Student: A tyrosine on one of the target's helices lies against both chains of this antibody Fv. The target is a helix-turn-helix domain protein from Leuconostoc.

Its sequence is: MVTQLLAKLDEIIRFVHKSQLPEVMDKTELAQFLGVGINSVNNYIYSDGFPYIEQPNMKDGYPKKAVQEWIDKNTKFYGR

The starting binder is: VH: EVTLKESGPALVKPTQTLTLTCTFSGFSLDIPYISVGWIRQPPGKALEWLANINAKDTKFYNPSLKNRLTISKDTSKNQVVLTMTNMDPVDTATYYCARKEKKKLDVWGQGTMVTVSS VL: DIQMTQSPSSLSASVGDRVTITCLASEDVYLDLAWYQQKPGKAPKLLIYAADFLESGVPSRFSGSGSGTDYTLTISSLQPEDFATYYCQQSLATPTTFGGGTKVEIK

Co-folded model of the target and the binder:
Amino acid sequence: MVTQLLAKLDEIIRFVHKSQLPEVMDKTELAQFLGVGINSVNNYIYSDGFPYIEQPNMKDGYPKKAVQEWIDKNTKFYGR
Amino acid sequence: EVTLKESGPALVKPTQTLTLTCTFSGFSLDIPYISVGWIRQPPGKALEWLANINAKDTKFYNPSLKNRLTISKDTSKNQVVLTMTNMDPVDTATYYCARKEKKKLDVWGQGTMVTVSS
Amino acid sequence: DIQMTQSPSSLSASVGDRVTITCLASEDVYLDLAWYQQKPGKAPKLLIYAADFLESGVPSRFSGSGSGTDYTLTISSLQPEDFATYYCQQSLATPTTFGGGTKVEIK
Repeated sequence: MVTQLLAKLDEIIRFVHKSQLPEVMDKTELAQFLGVGINSVNNYIYSDGFPYIEQPNMKDGYPKKAVQEWIDKNTKFYGR
Repeated sequence: EVTLKESGPALVKPTQTLTLTCTFSGFSLDIPYISVGWIRQPPGKALEWLANINAKDTKFYNPSLKNRLTISKDTSKNQVVLTMTNMDPVDTATYYCARKEKKKLDVWGQGTMVTVSS
Repeated sequence: DIQMTQSPSSLSASVGDRVTITCLASEDVYLDLAWYQQKPGKAPKLLIYAADFLESGVPSRFSGSGSGTDYTLTISSLQPEDFATYYCQQSLATPTTFGGGTKVEIK
């Protein structure tokens, strides 16, 4: 019972944390969303098909939904 | 091979409008993360970014020059055109077009020297 | 606009020397930094992007490092063909801006 409650609390905390990020993220927010350091985020950005938005007079943006879709599309499973 | 080549007048009088054409081959300006841009370099000085245009016809201009610049593309001819109004002797420079892949300018044209003089 | 300051503006070195060129951004550019080589009368050539990614076809003696506002291009063993001017560029924000250049001369 306590173990199941702690696991559910962990799920809720992670969900709240990710939902606080804006729908269009900057590079720092993208790193936070992916759970990687800023040095590693470029490996994602320069991967094939990684989503971004160019914005006049603004930094490039990374749409949270599109990034998640890219993650889902590129997810592989062991034992395939 | 990806190549780009600038063409236009070598000499322009003050107040005239400069029109430069970048003709490219080996890629299409229909890929979302590819764009073509213009960069100039006055003799002996640093590089200055002028403008970019992407596949979706989104145009980006250097704010210090935005009232003087117009960028356009002709996808059927593989061309990007830059127009710069009210030329002045300080605009004398070599003008480059370059391909931008995401955040890097990975292929450059040879450049064309434009002199602004009476 | 993000200002890019390169140092030194010029240097002289011998073949085989380790050469270090510095680029300082006026604010954090989050590794959105590139290095270009330009030889006299030629267009710039991309060497390094994303601060430390080596462009395809560029010799491994070239490397980039740094973070935040401070970035470095290193040539581990200078060759005669490395005589050129080197420029950094930030690509975090529009307008993309270049450093003033560092001229490398062979003694």

Tutor: That is Tyr46. Numbering is sequential along each chain; binder residues are marked heavy or light, and the rest are the target's. All structures and effects here come from computation, not experiment.

Student: Do heavy Tyr61→Glu and light Tyr30→Ser make this a weaker binder?

Tutor: No, predicted binding is about unchanged, so we keep the starting design. Heavy Tyr61 only grazes Asn57, leaving little to lose. Light Ser30 gives up packing against Ile38 but keeps the hydrogen bond to Lys27, which comes from its backbone and needs no ring.

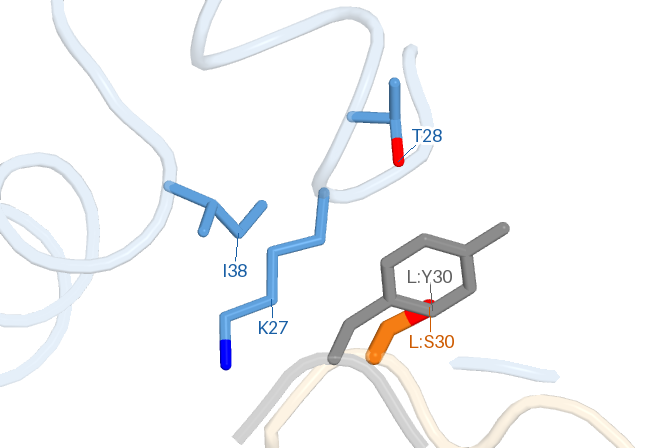
Light Tyr30→Ser beside Lys27, Thr28 and Ile38, with the old side chain gray, the new one orange and target residues blue. Only one of the repeated predictions is pictured each time, with dashes for its possible hydrogen bonds; the text follows the consensus of the predictions, so the two can differ.

Student: If the binder carries heavy Lys102→Ser and light Phe53→Arg, does binding get stronger?

Tutor: Yes, it is predicted to, and both carry forward. Light Phe53 rests against Asn42, Asn43 and Tyr46, whereas arginine hydrogen-bonds to Asn39 and Asn43, plausibly a better match for these polar amides. Heavy Ser102 loses the lysine's bonds to the Ile45 and Ser47 backbone, and neighboring contacts rearrange. Neither mutation can take sole credit.

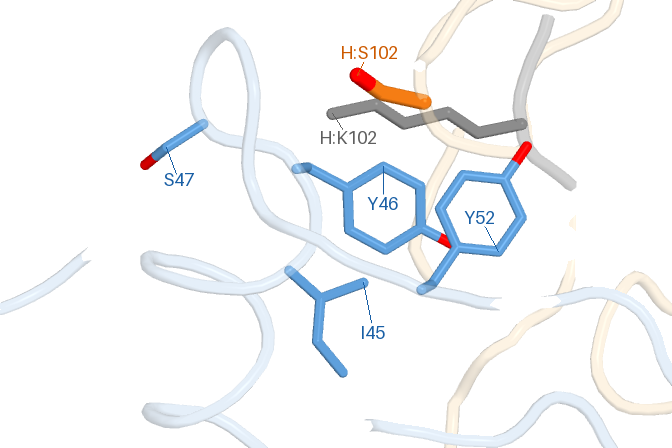
Heavy Lys102→Ser beside target Ile45, Tyr46, Ser47 and Tyr52.

Student: With heavy Glu101→Arg and light Tyr30→Leu, would it hold the target more firmly?

Tutor: Yes, more firmly in the model, making this the best design so far. Heavy Glu101 sits near the similarly negative Asp48, and arginine turns that repulsion into a salt bridge. Light Leu30 may also contribute: it keeps the backbone bond and the Ile38 contact while leaning on Lys27 instead of Thr28.

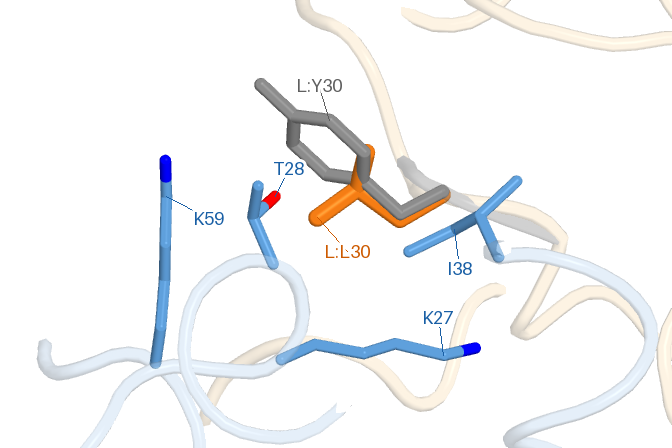
Light Tyr30→Leu beside target Lys27, Thr28, Ile38 and Lys59.

Student: Do light Glu27→Ser and light Asp32→Glu leave binding intact?

Tutor: Yes, predicted binding is essentially untouched, and neither is kept. The serine loses a salt bridge to Lys59. Light Glu32 still pairs with Lys27 but drops the hydrogen bond to Tyr46. New contacts elsewhere, including a bond from heavy Ser102 to Asp48, may compensate.

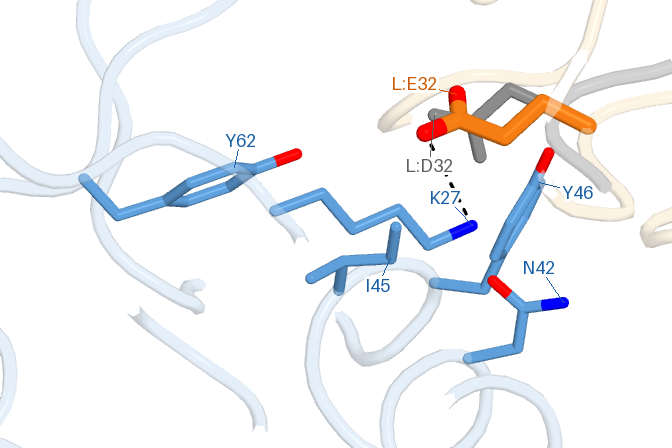
Light Asp32→Glu near target Lys27, Asn42 and Tyr46.

Student: Tell me plainly whether light Asp52→Arg with light Leu92→Thr helps or harms.

Tutor: Neither, really, by prediction, so both are set aside. The arginine loses the aspartate's hydrogen bond to Asn39, though light Asp28 gains a backbone bond to Lys59. Light Thr92 does the leucine's job, lying against Lys59 and bonding backbone to backbone with Asp60.

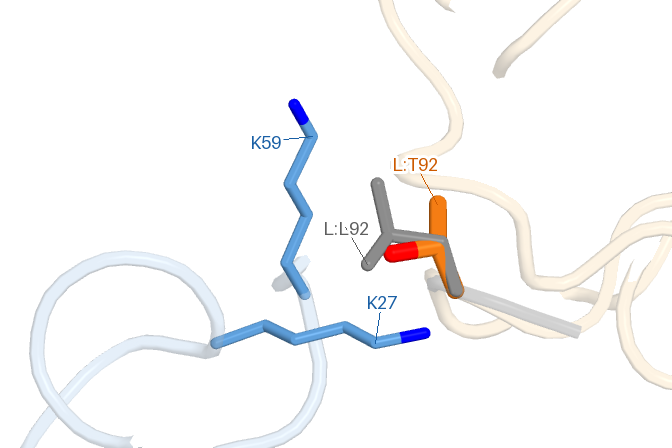
Light Leu92→Thr beside target Lys27 and Lys59.

Student: Would the variant with heavy Lys103→Leu and light Leu30→Tyr bind less well than the best design so far?

Tutor: Yes, it is expected to, and it is dropped. Heavy Leu103 keeps the packing against Ile45 and Tyr46 and adds Tyr52, but cannot replace the lysine's salt bridge to Asp60. The lost charge is a likely cause, although restoring light Tyr30, which shifts packing from Lys27 to Thr28, could also matter.

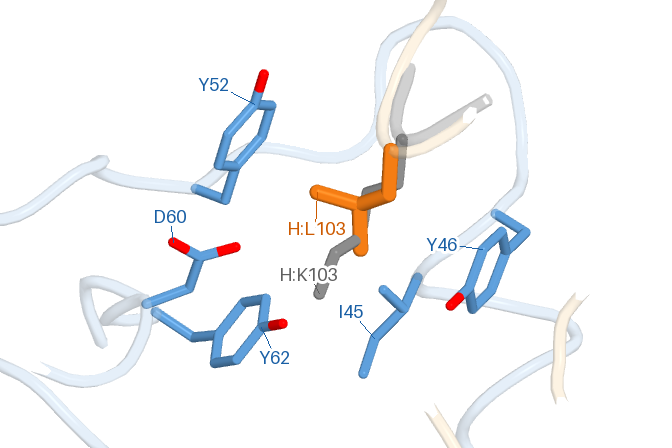
Heavy Lys103→Leu among target Ile45, Tyr46, Tyr52, Asp60 and Tyr62.

Student: Do light Ala50→Phe and light Arg53→Leu weaken the binder?

Tutor: Yes, predicted binding is far weaker, and neither stays. The binder cannot be placed reliably, so its new contacts are unknown. Light Ala50 fits against Asn42 and Tyr46, where a ring may lack room, and a leucine side chain cannot make the arginine's hydrogen bonds.

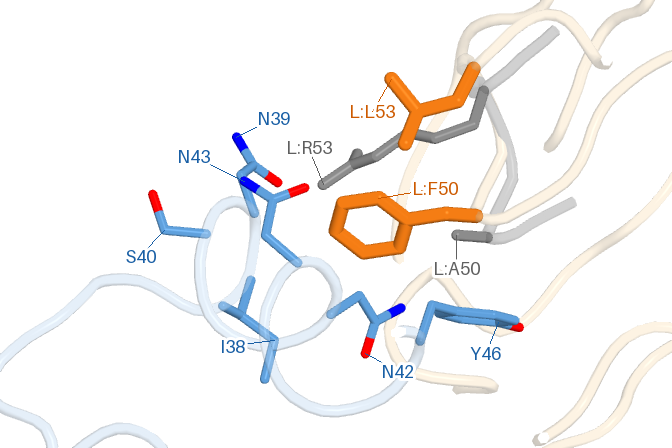
Light Ala50→Phe and light Arg53→Leu, with target Asn39, Asn42, Asn43 and Tyr46.

Student: If it carries light Asp32→Thr and light Leu92→Gln, does binding strengthen?

Tutor: No, it is predicted to weaken instead, so we keep neither. Light Thr32 offers Lys27 a hydrogen bond in place of a salt bridge and loses the bond to Tyr46. Light Gln92 retains the backbone link to Asp60 but no longer rests on Lys59. Looser contact with either lysine could explain it.

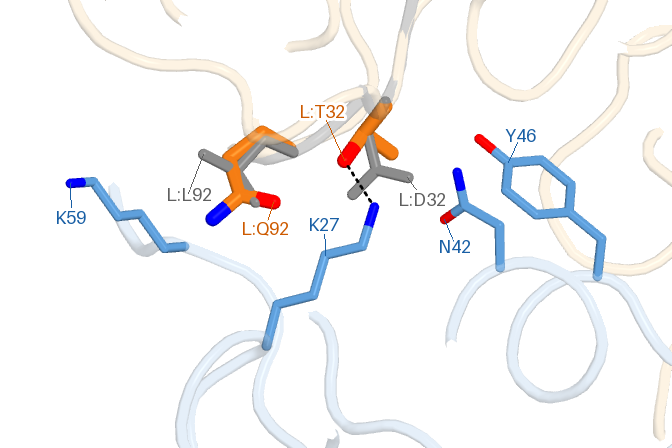
Light Asp32→Thr and light Leu92→Gln near target Lys27, Tyr46 and Lys59.

Student: Would heavy Phe60→Trp and light Leu31→Val give a firmer hold?

Tutor: No, the modelled hold is about as firm as before, and neither is adopted. Tryptophan stays against Glu54 and adds a hydrogen bond to its backbone. Valine trades packing against Ile38 and Asn39 for a backbone bond to Asn42. Gains and losses may cancel.

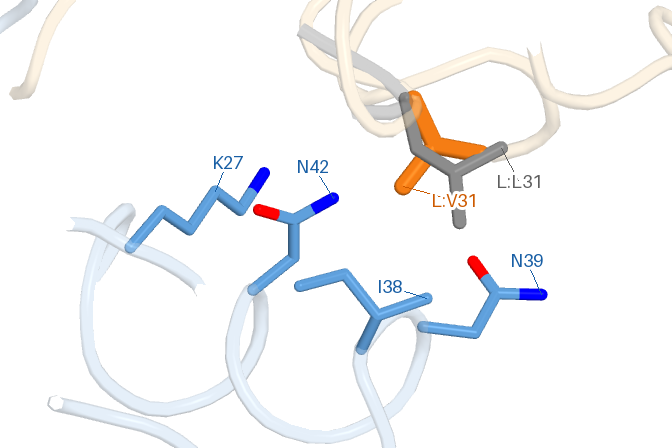
Light Leu31→Val near target Ile38, Asn39 and Asn42.

Student: Is binding left intact by light Leu31→Gly and light Arg53→Phe?

Tutor: No, they impair predicted binding and are discarded. Glycine has no side chain to lay against Ile38 and Asn39. Phenylalanine merely brushes Asn42 and Asn43, without the arginine's hydrogen bonds. Both withdraw contacts from the same asparagine-rich patch, so their effects cannot be separated.

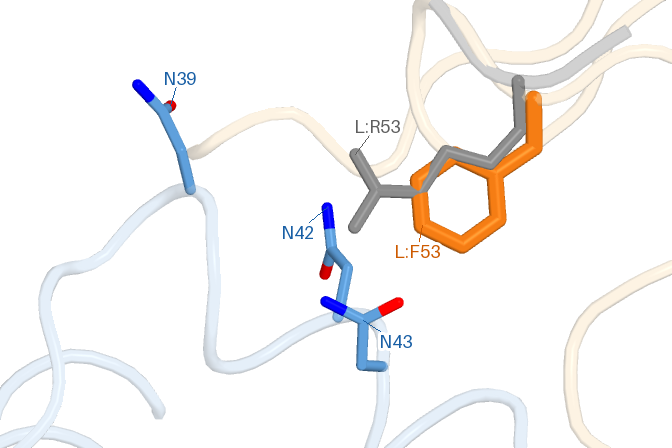
Light Arg53→Phe beside target Asn39, Asn42 and Asn43.

Student: Does heavy Phe60→Leu with light Leu92→His help or harm?

Tutor: It helps, the prediction says, and this becomes the best design so far. Heavy Phe60 lies against Glu54 alone, while leucine also meets Gln55 and Pro56, perhaps because a branched chain fits this loop better. Light His92 preserves the Lys59 packing and Asp60 backbone bond, so the contacts do not reveal its contribution.

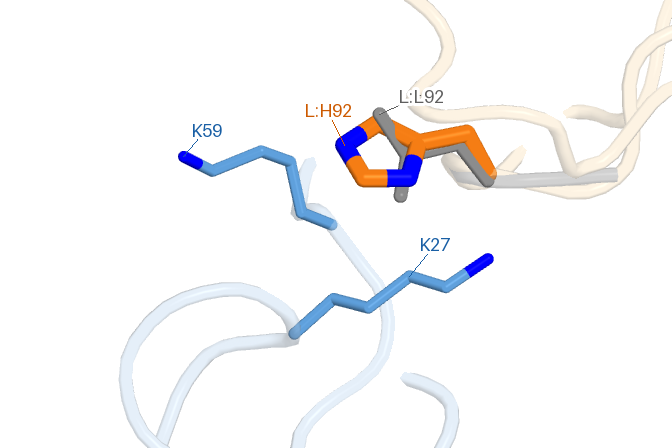
Light Leu92→His beside target Lys27 and Lys59.

Student: Would a variant with heavy Leu60→Gln and light Pro95→Val bind less well than that?

Tutor: Yes, less well in the model, so neither carries forward. The polar glutamine loses Gln55 and Pro56, and heavy Pro63 also leaves Pro56. Light Pro95 only skims Asn57, but its rigidity may shape the binder's loop. New hydrogen bonds from light Thr94 to the target backbone apparently do not compensate.

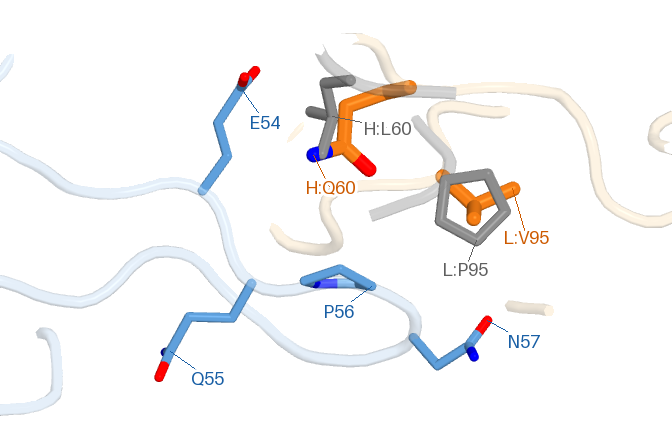
Heavy Leu60→Gln and light Pro95→Val along target Glu54, Gln55, Pro56 and Asn57.

Student: Do heavy Asn52→Arg and heavy Lys103→Trp make it a weaker binder?

Tutor: Yes, weaker by prediction, and both are left out. The arginine gains a salt bridge to Glu54, and the tryptophan packs broadly. However, the lysine's salt bridge to Asp60 and hydrogen bond to Tyr62 disappear, and Asp60 now lies near the negative light Asp32. Extra packing seems a poor substitute for that positive charge.

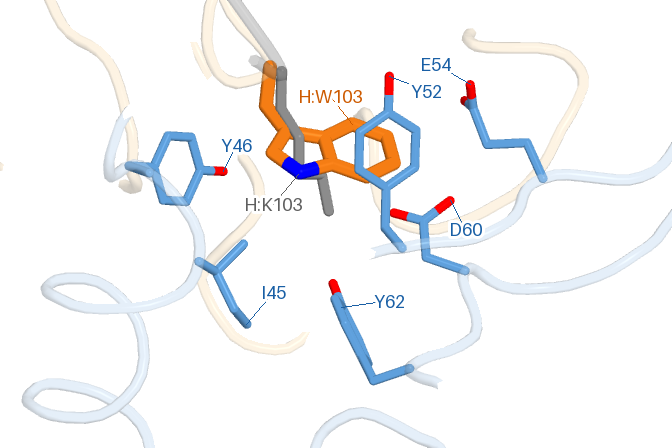
Heavy Lys103→Trp among target Tyr46, Tyr52, Glu54, Asp60 and Tyr62.

Student: With heavy Leu60→Ile and heavy Ser102→Gly, would binding get stronger?

Tutor: No, computed binding stays about the same, and the best design so far stands. Isoleucine covers the same loop residues as leucine. Glycine loses the serine's hydrogen bond to the Ser47 backbone but keeps its own backbone bond to Tyr52, suggesting the hydroxyl is dispensable.

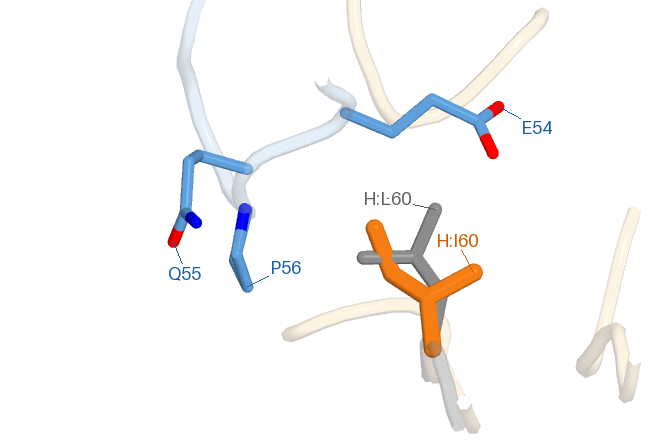
Heavy Leu60→Ile beside target Glu54, Gln55 and Pro56.

Student: Given heavy Ser102→Trp and heavy Lys103→Glu, would the binder hold on more firmly?

Tutor: No, its predicted hold is far weaker, and neither is retained. Glutamate puts a negative charge beside Asp60, replacing attraction with repulsion. Tryptophan lies against Tyr46 without the serine's hydrogen bonds, and its bulk may add strain. The binder shifts, with heavy Tyr33 leaving Asp48 and Gly49, and heavy Leu60 leaving Glu54.

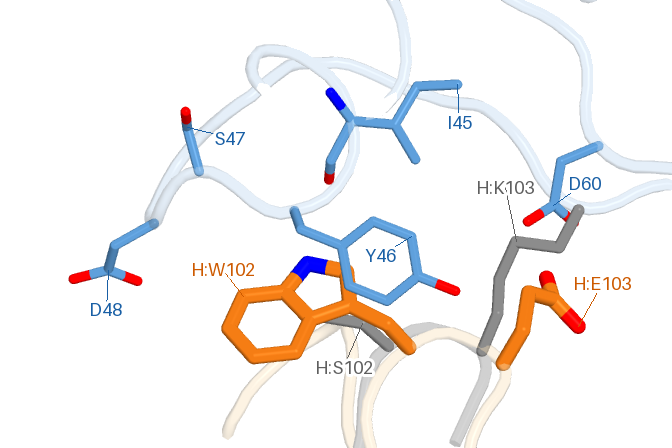
Heavy Ser102→Trp and heavy Lys103→Glu near target Tyr46, Ser47, Asp48 and Asp60, with the old binder overlaid on the new pose.

Student: Which design ranks best overall?

Tutor: The one combining heavy Phe60→Leu, Glu101→Arg and Lys102→Ser with light Tyr30→Leu, Phe53→Arg and Leu92→His. Its interface is confidently modelled, and it is predicted to bind far better than the start.

Its sequence is: VH: EVTLKESGPALVKPTQTLTLTCTFSGFSLDIPYISVGWIRQPPGKALEWLANINAKDTKLYNPSLKNRLTISKDTSKNQVVLTMTNMDPVDTATYYCARKRSKKLDVWGQGTMVTVSS VL: DIQMTQSPSSLSASVGDRVTITCLASEDVLLDLAWYQQKPGKAPKLLIYAADRLESGVPSRFSGSGSGTDYTLTISSLQPEDFATYYCQQSHATPTTFGGGTKVEIK

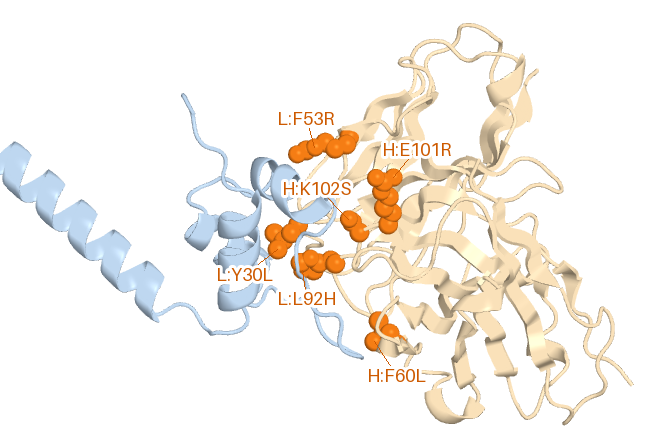
The whole final complex, with the target pale blue, the binder pale orange and side chains that differ from the start as orange spheres.

Student: What does this target want from a binder?

Tutor: The mutations come in pairs, so individual roles are inferences, but the predictions favor matched charges around Tyr46. Positive heavy Lys100, Arg101 and Lys103 meet the target's Glu54, Asp48 and Asp60 respectively, while an acid at light 32 meets Lys27.

They also favor a branched hydrophobic residue at heavy 60 against the Glu54 to Pro56 loop, a hydrogen-bonding arginine at light 53 for the asparagines, and small residues at heavy 102 and light 50. Light 92 seems to accept several side chains that rest against Lys59.

They disfavor variants that remove or reverse the charge at heavy 103, neutralize light 32, put glutamine at heavy 60 or make light 53 hydrophobic. Large rings at light 50 or heavy 102 also look best avoided, since each appears in a variant with a steep predicted loss.